# A Helical Minibinder at the Surface of CheD

The target is a probable chemoreceptor glutamine deamidase, CheD, from Clostridium; the sequence shown may be one domain of the protein. Its binding site consists largely of loops, bordered by strands and helices, and mixes hydrophobic side chains with exposed backbone and charged groups.

Target sequence: MILKDKIVGLSEIYVGKEGENIITVGLGSCVGVIIYDDKNKVFGLAHIMLSDSTQFKNVQNIGKYVDLAIPELIRQVIKNGALRKNLKCKLTGGASMFNFSDTSLISDIGKRNVIKAREVLLKEKIEIISEDVFGTKGRTISINTSTGEIFVKMVGGETRVI

Starting binder, 93 residues: NKEYKRLQKQAKDMIKKLKAQAKKLNNKNIQDVIADLEDELKEIKASGDTGPAAIGRVPLVIALLPTVAFMIKEVDAFNRERRRRGGGSGRHQ

Computed backbone of the complex, before any changes:
Amino acid sequence: MILKDKIVGLSEIYVGKEGENIITVGLGSCVGVIIYDDKNKVFGLAHIMLSDSTQFKNVQNIGKYVDLAIPELIRQVIKNGALRKNLKCKLTGGASMFNFSDTSLISDIGKRNVIKAREVLLKEKIEIISEDVFGTKGRTISINTSTGEIFVKMVGGETRVI
Amino acid sequence: NKEYKRLQKQAKDMIKKLKAQAKKLNNKNIQDVIADLEDELKEIKASGDTGPAAIGRVPLVIALLPTVAFMIKEVDAFNRERRRRGGGSGRHQ
């Protein structure tokens, strides 16, 4: 099967259809949120950096913040043919990228991102089917939109289907 | 306030290093993210806001810098693997 590669960067949101390999590289403390309709073969991926846009004054890129990016991802998959009643989520990322044991000034952004993502998805009434979150190692996600398989590869580890 | 100033100096130094790395990688998405983080720190400093919300934002920006550094490394590795598979026509500079 020949798939077209679609690379999703930091703070970006992408919605693909059948015949694509949607990839995001280098998930550290960021969360990778996949929202999809398997029946209609619509798959959305967001690579999100921060949990809460209300802490910031100049919010121009809504893909940067969990509280804004998840609702926008939902809107985009529906606009591209998904039915809200079919939407499911897989959640990954949120690693702790450095040791915080000696300082109270550095936030665990990974943990904040995962917790906020769960809160927003619950509010949106979207089921999280599986998670691969936390830890201390980064991840790469790929989505085969023809099979519906979603793969996670951790740094130094094997590729897994989630 | 001196802890706040220390954190801002650390963030500025780290951003300078990451800019050089992202430019060498020639990745616009990462360059734009770094610029956004830099603008956030400049906005906090220019506002003169020393309240809890502003002080809370500086640690958040600093905490993101390692994840940006990690992404630079992973994108570089990803790009290098694609060049190896596609042949080395651009590998000799």

The binder meets the site mainly through its second and third helices. All mutations are in the binder, and each design is made from, and compared with, the best so far, called the working design. Every structure, gain, loss and tie described here is a computational estimate, not a measurement.

## The third helix and its neighbors

Ala63Gln/Phe70Ile underperforms the starting binder in silico. Binder Gln63 adds hydrogen bonds to the backbone of CheD Ser107 and Ile109. However, where the Phe70 ring reaches CheD Gly26, Leu27, Met97, Gly138 and Val155, isoleucine retains only Met97. Glycines leave backbone open to a flat ring, and losing that cover plausibly outweighs the new bonds.

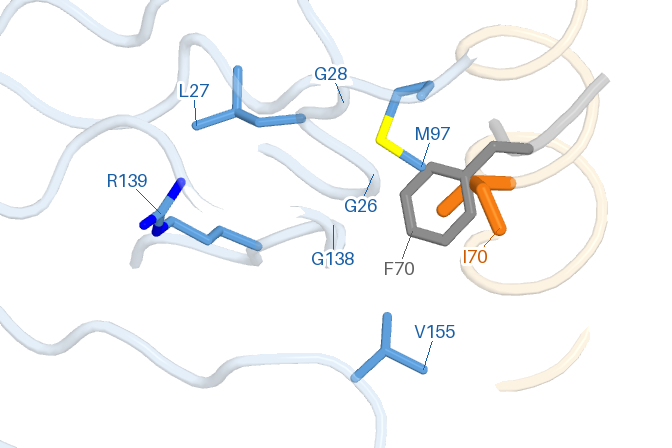
Phe70Ile near CheD Gly26, Leu27, Met97 and Gly138, with the old side chain gray, the new one orange and target residues blue. Here and below, any dashes link polar atoms that lie close in one sampled model; the text counts only contacts that most of the models share.

Glu40Ser/Val75Leu makes no appreciable difference by the score. Binder Leu75 rests against CheD Val25, which valine only grazes, while Ser40 gives up the glutamate's contact with CheD Phe56. A gain and a loss may cancel.

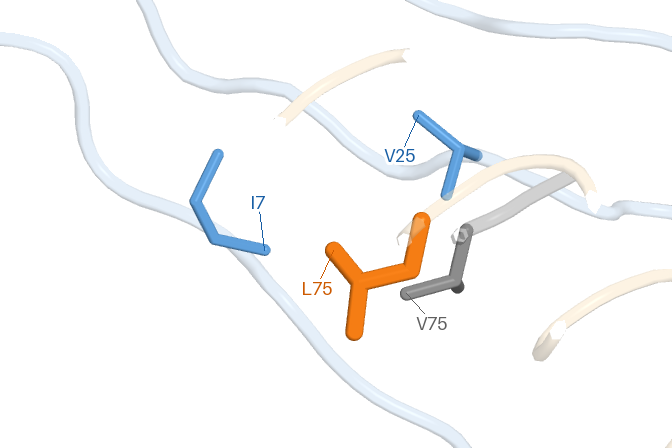
Val75Leu beside CheD Ile7 and Val25.

Arg57Leu/Glu74Leu is predicted to weaken binding. Binder Leu57 removes a positive charge near CheD Lys57 and touches Gln55 as well as Phe56; Leu74 adds CheD Val155 to its Gly26 contact. Both look favorable, and although the binder's Phe70 loses CheD Leu27, the contacts offer no clear explanation.

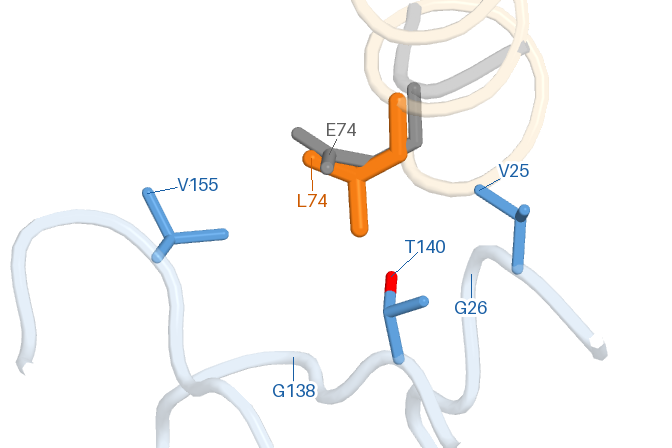
Glu74Leu among CheD Val25, Gly26, Gly138 and Val155.

Glu40Leu/Met71Ile outperforms the starting binder in silico and becomes the working design. Binder Leu40 keeps the contact with CheD Phe56, probably suiting the aromatic ring better than a charged group does. Ile71 stays against CheD Leu10 and exchanges His47 for Gly26. Binder Asp32 and Glu43 also gain contacts with CheD Lys64 and Lys57, respectively. Neither mutation can be credited alone.

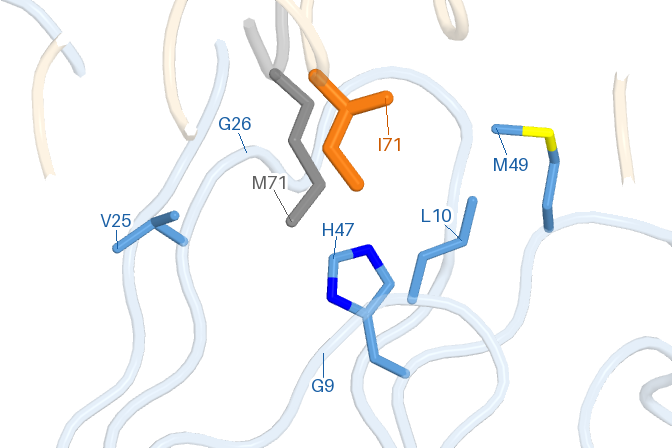
Met71Ile near CheD Leu10, Gly26 and His47.

## Polar contacts and the glycine-rich loop

Asn29Leu/Ile30Leu is far inferior to the working design by the score. The binder's Asn29 hydrogen-bonds to CheD Glu12 and the backbone of Leu10; leucine lies against Gly9 and Glu12 but can form neither bond. Binder position 30 only brushes CheD Leu10 before and after, so the lost amide is the likelier cause.

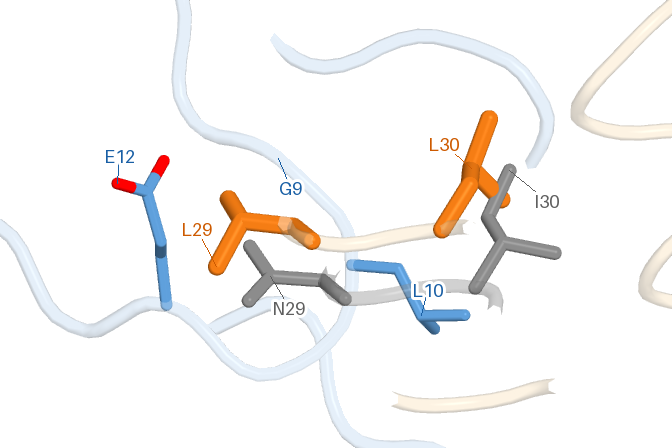
Asn29Leu/Ile30Leu beside CheD Gly9, Leu10 and Glu12.

Glu43Asp/Phe70Tyr is predicted to strengthen binding and is carried forward. The shorter binder Asp43 forms a salt bridge with CheD Lys57, which the glutamate only touches. Tyr70 keeps an aromatic ring over CheD Gly26, Leu27, Gly28, Met97 and Gly138, with no hydrogen bond evident for its hydroxyl. The charge pair is the more visible gain, though it is not isolated.

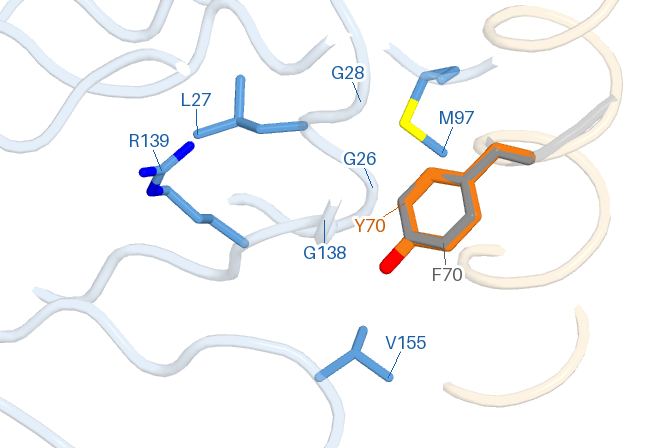
Phe70Tyr against CheD Gly26, Leu27, Gly28, Met97 and Gly138.

With Thr67Gln/Tyr70Phe, predicted binding is essentially unchanged, and the working design stays. Binder Thr67 hydrogen-bonds to the backbone of CheD Ser29; glutamine keeps that bond and adds others to Gly26 and Gly28. Phe70 covers much the same surface as tyrosine. The extra bonds may only repay the cost of ordering and desolvating a longer side chain.

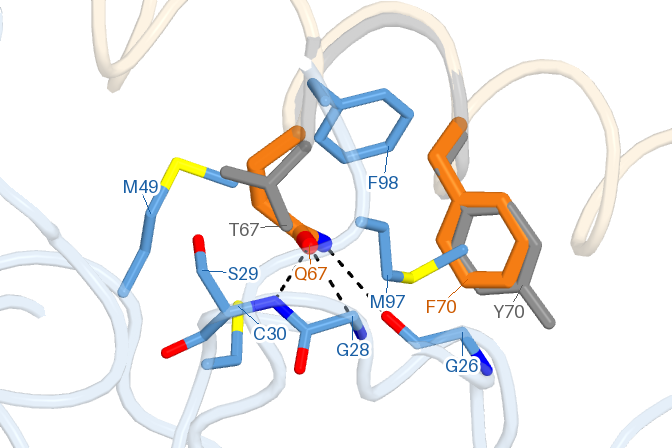
Tyr70Phe/Thr67Gln with CheD Gly26, Gly28, Ser29 and Met97.

## The flanks and the hydrophobic center

Leu7His/Asp32Leu underperforms by a wide margin in silico. Binder His7 makes closer contact with CheD Leu105, but Leu32 forfeits the aspartate's salt bridge to CheD Lys64 and finds no stable partner. The binder shifts, and its Asp36 and Asp43 lose contacts too. The acidic face of the second helix may help set the binder's orientation.

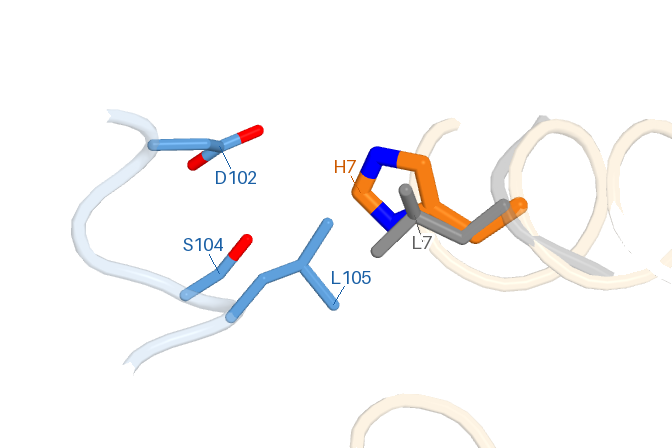
Leu7His near CheD Asp102, Ser104 and Leu105, with the old binder laid onto the new pose.

Tyr70Phe/Ile71Phe is inferior by the score. Binder Phe70 retains the tyrosine's contacts, while Phe71 extends beyond CheD Leu10 and Gly26 to Gly9, Val25 and His47. The binder moves, and its Asp32 salt bridge to CheD Lys64 breaks. Since phenylalanine has been tolerated at 70, the ring at 71 is probably too bulky.

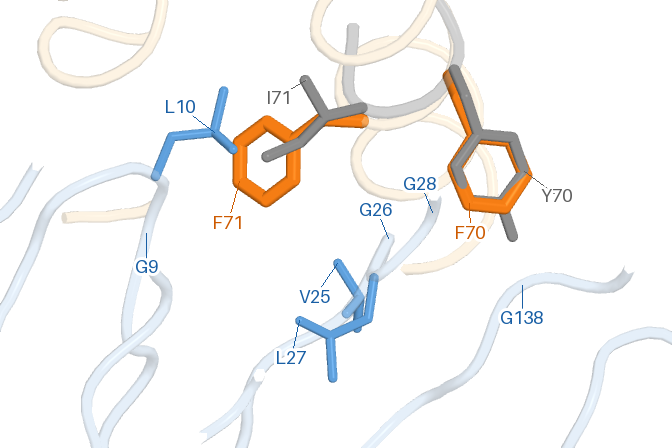
Tyr70Phe/Ile71Phe near CheD Leu10, Val25, Gly26 and Gly28.

Pro59Ser/Leu60Thr outperforms the working design in silico and replaces it. Binder Pro59 only skims CheD Leu105 and Ile106, and serine has no persistent contact. Thr60, like the leucine, sits loosely by CheD Ile109 and Arg112. The contacts do not explain the gain; small polar residues may suit this exposed edge, or removing proline may relax the helix.

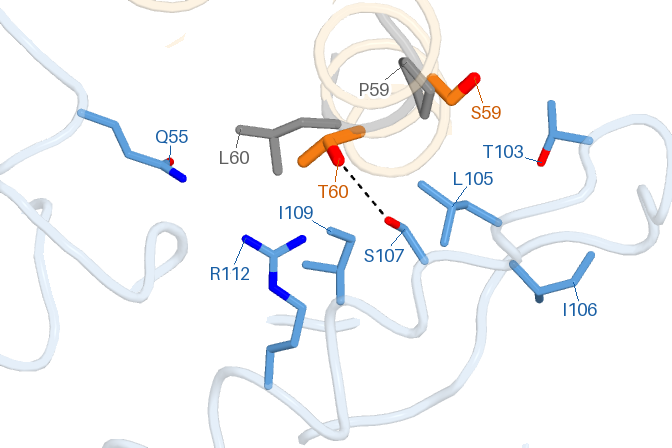
Leu60Thr/Pro59Ser near CheD Leu105, Ile106, Ile109 and Arg112.

## Along the third helix and into the tail

Thr67Ile/Arg91Pro is predicted to weaken binding sharply. Binder Ile67 stays against CheD Ser29 and Met49 and adds Ile109, but loses the hydrogen bond to the Ser29 backbone. Position 91, in the binder's tail, has no lasting contact in either form. Suspicion falls on placing a bulky nonpolar group against polar backbone.

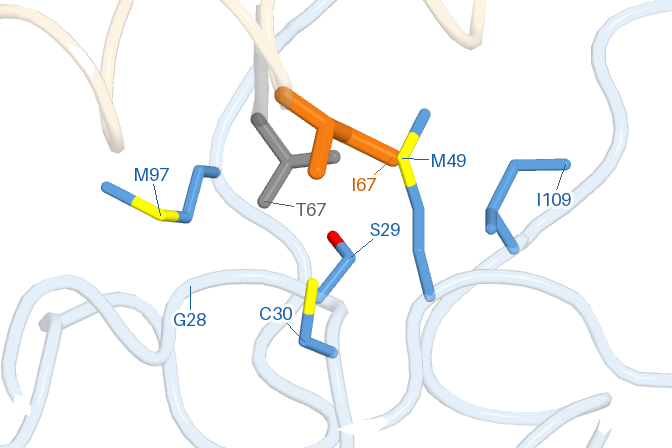
Thr67Ile among CheD Ser29, Met49 and Ile109.

Thr67Ala/Tyr70Phe ties with the working design by the score. Binder Phe70 matches the tyrosine's contacts, while Ala67 loses the hydrogen bond and scarcely reaches CheD Ser29 or Met49. That bond thus appears dispensable, and its loss alone cannot explain the isoleucine result. Alanine may leave room for water, while glutamine satisfies the backbone directly; isoleucine may do neither.

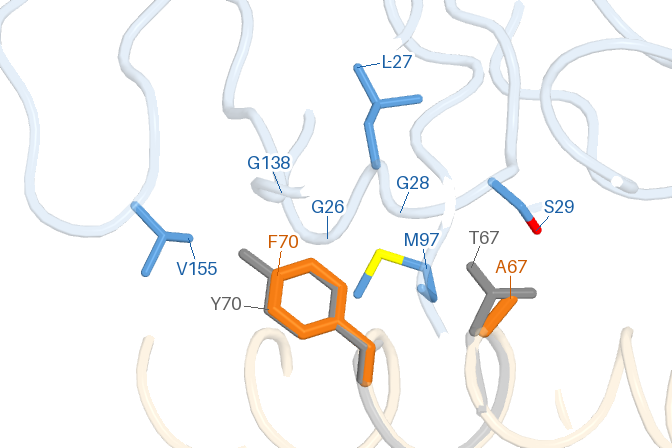
Tyr70Phe/Thr67Ala with CheD Gly26, Leu27, Ser29 and Met97.

Thr60Leu/Arg82Tyr performs about equally in silico. Restored binder Leu60 sits more closely against CheD Ile109 and Arg112, while Tyr82 abandons the arginine's salt bridge to CheD Asp5 and its contact with Ile7. Unless these effects cancel, Ser59 may account for more of the earlier gain than Thr60.

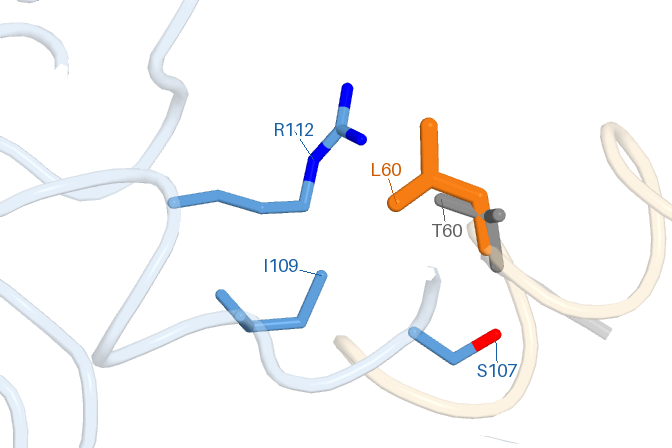
Thr60Leu beside CheD Ser107, Ile109 and Arg112.

Pro66Lys/Arg82Phe is inferior by the score. Binder Lys66 trades the proline's contact with CheD Met97 for Phe98 and Phe100, bringing a charge into hydrophobic surroundings. Phe82 touches CheD Asp5 without a salt bridge, and binder Asp43 and Thr67 lose interactions as well. With an aromatic residue just tolerated at 82, the lysine is the likelier liability.

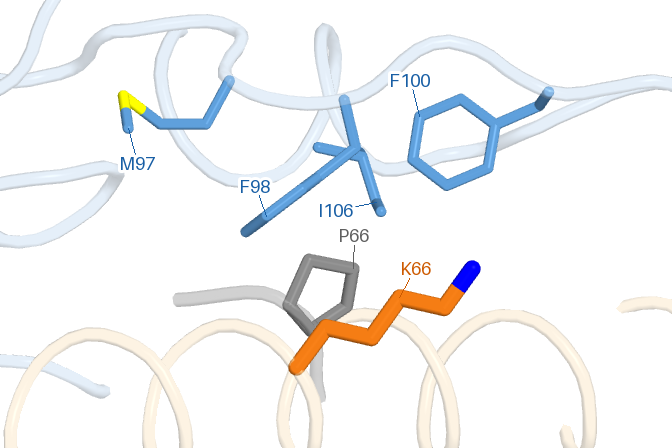
Pro66Lys near CheD Met97, Phe98 and Phe100.

Arg82Tyr/Arg91Pro leaves predicted binding about where it was. Binder Tyr82 again loses CheD Asp5 and Ile7, and residue 91 remains unengaged. This peripheral salt bridge seems to contribute little, and the tolerance of Pro91 points further to Ile67 as the source of the earlier large drop.

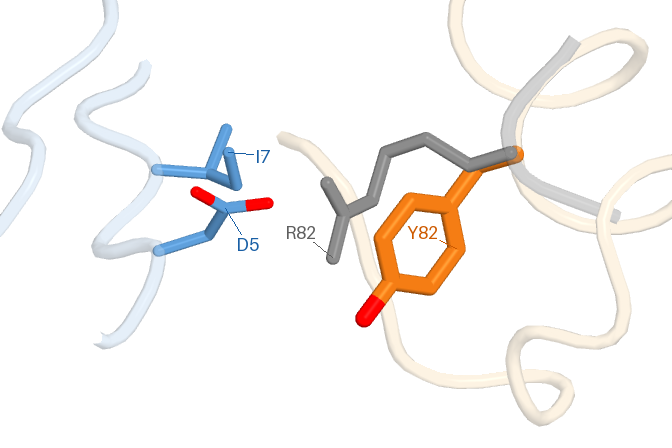
Arg82Tyr beside CheD Asp5 and Ile7.

Arg82Tyr/Gly88Arg is likewise neutral in silico. Binder Tyr82 makes only glancing contact with CheD Asp5 in place of the salt bridge, and neither glycine nor arginine at 88 settles on the target. The added tail charge apparently has nothing to pair with.

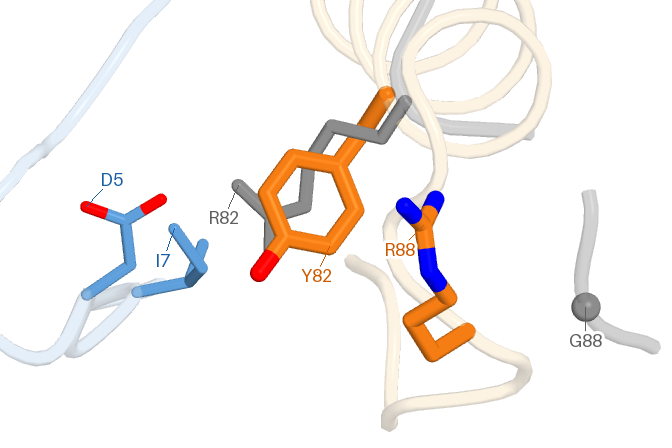
Arg82Tyr/Gly88Arg, with CheD Asp5 and Ile7.

Leu37Ile/Gln93Phe is predicted to weaken binding greatly. Both residues gain contacts: binder Ile37 meets CheD Met49 where leucine grazes Leu50, and Phe93 covers CheD Ile7, Gly9 and Val25 where glutamine hardly reaches Ile7. Yet the binder shifts, its Asp32 loses the salt bridge to CheD Lys64, and its Leu64 and Pro66 part from CheD Ile109 and Met97. Either mutation could be displacing the established interface.

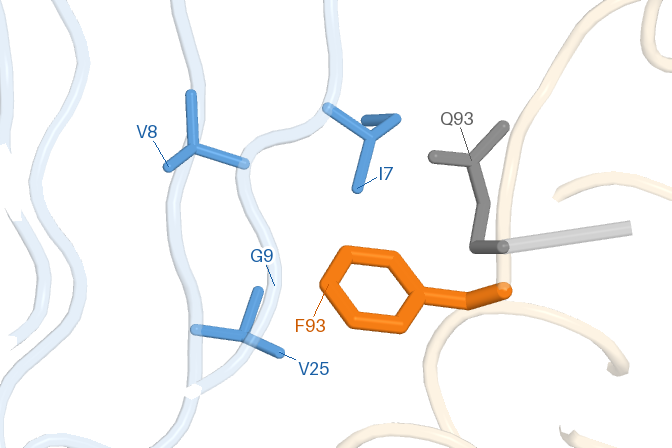
Gln93Phe near CheD Ile7, Gly9 and Val25.

## What CheD asks of a binder

The best design overall carries Glu40Leu/Glu43Asp/Pro59Ser/Leu60Thr/Phe70Tyr/Met71Ile. It far outperforms the starting binder in silico, and its interface is predicted with confidence.

Final sequence: NKEYKRLQKQAKDMIKKLKAQAKKLNNKNIQDVIADLEDLLKDIKASGDTGPAAIGRVSTVIALLPTVAYIIKEVDAFNRERRRRGGGSGRHQ

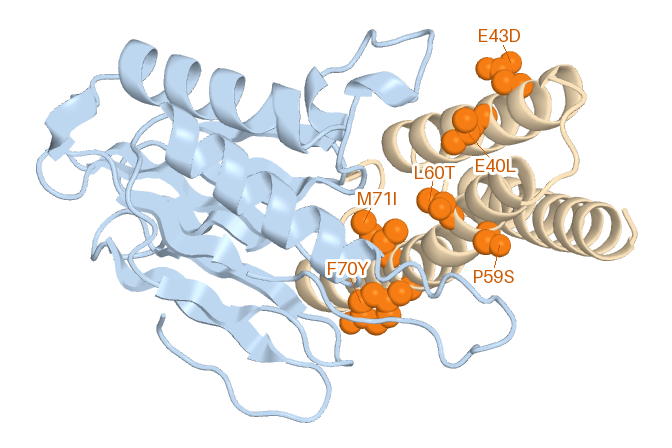
The final complex, with CheD pale blue, the binder pale orange and side chains that differ from the start as orange spheres.

On the binder's third helix, the predictions favor an aromatic ring at 70, tyrosine or phenylalanine, over CheD's Gly26 to Gly28 loop and Met97. They favor a moderate aliphatic residue at 71 against CheD Leu10, and accept threonine, glutamine or alanine at 67. Binder Leu64, Val68 and Phe78 supply further hydrophobic contacts but are never varied. Serine and threonine at 59 and 60 are favored as a pair, although leucine also serves at 60.

On the second helix, the predictions favor the hydrogen-bonding Asn29 facing CheD Leu10 and Glu12, and leucine at 40 against CheD Phe56. They also favor aspartates at 32 and 43 for CheD Lys64 and Lys57, supported by binder Asp36. Binder positions 82, 88 and 91 appear permissive.

The predictions disfavor designs with leucine at 29 or 32, lysine at 66, isoleucine at 67 or 70, or phenylalanine at 71, as well as the Arg57Leu/Glu74Leu and Leu37Ile/Gln93Phe pairs. Because mutations come in pairs, individual blame remains an inference. Across these models, extra contact is a poor trade when it displaces the binder or costs the polar partnerships of the second helix.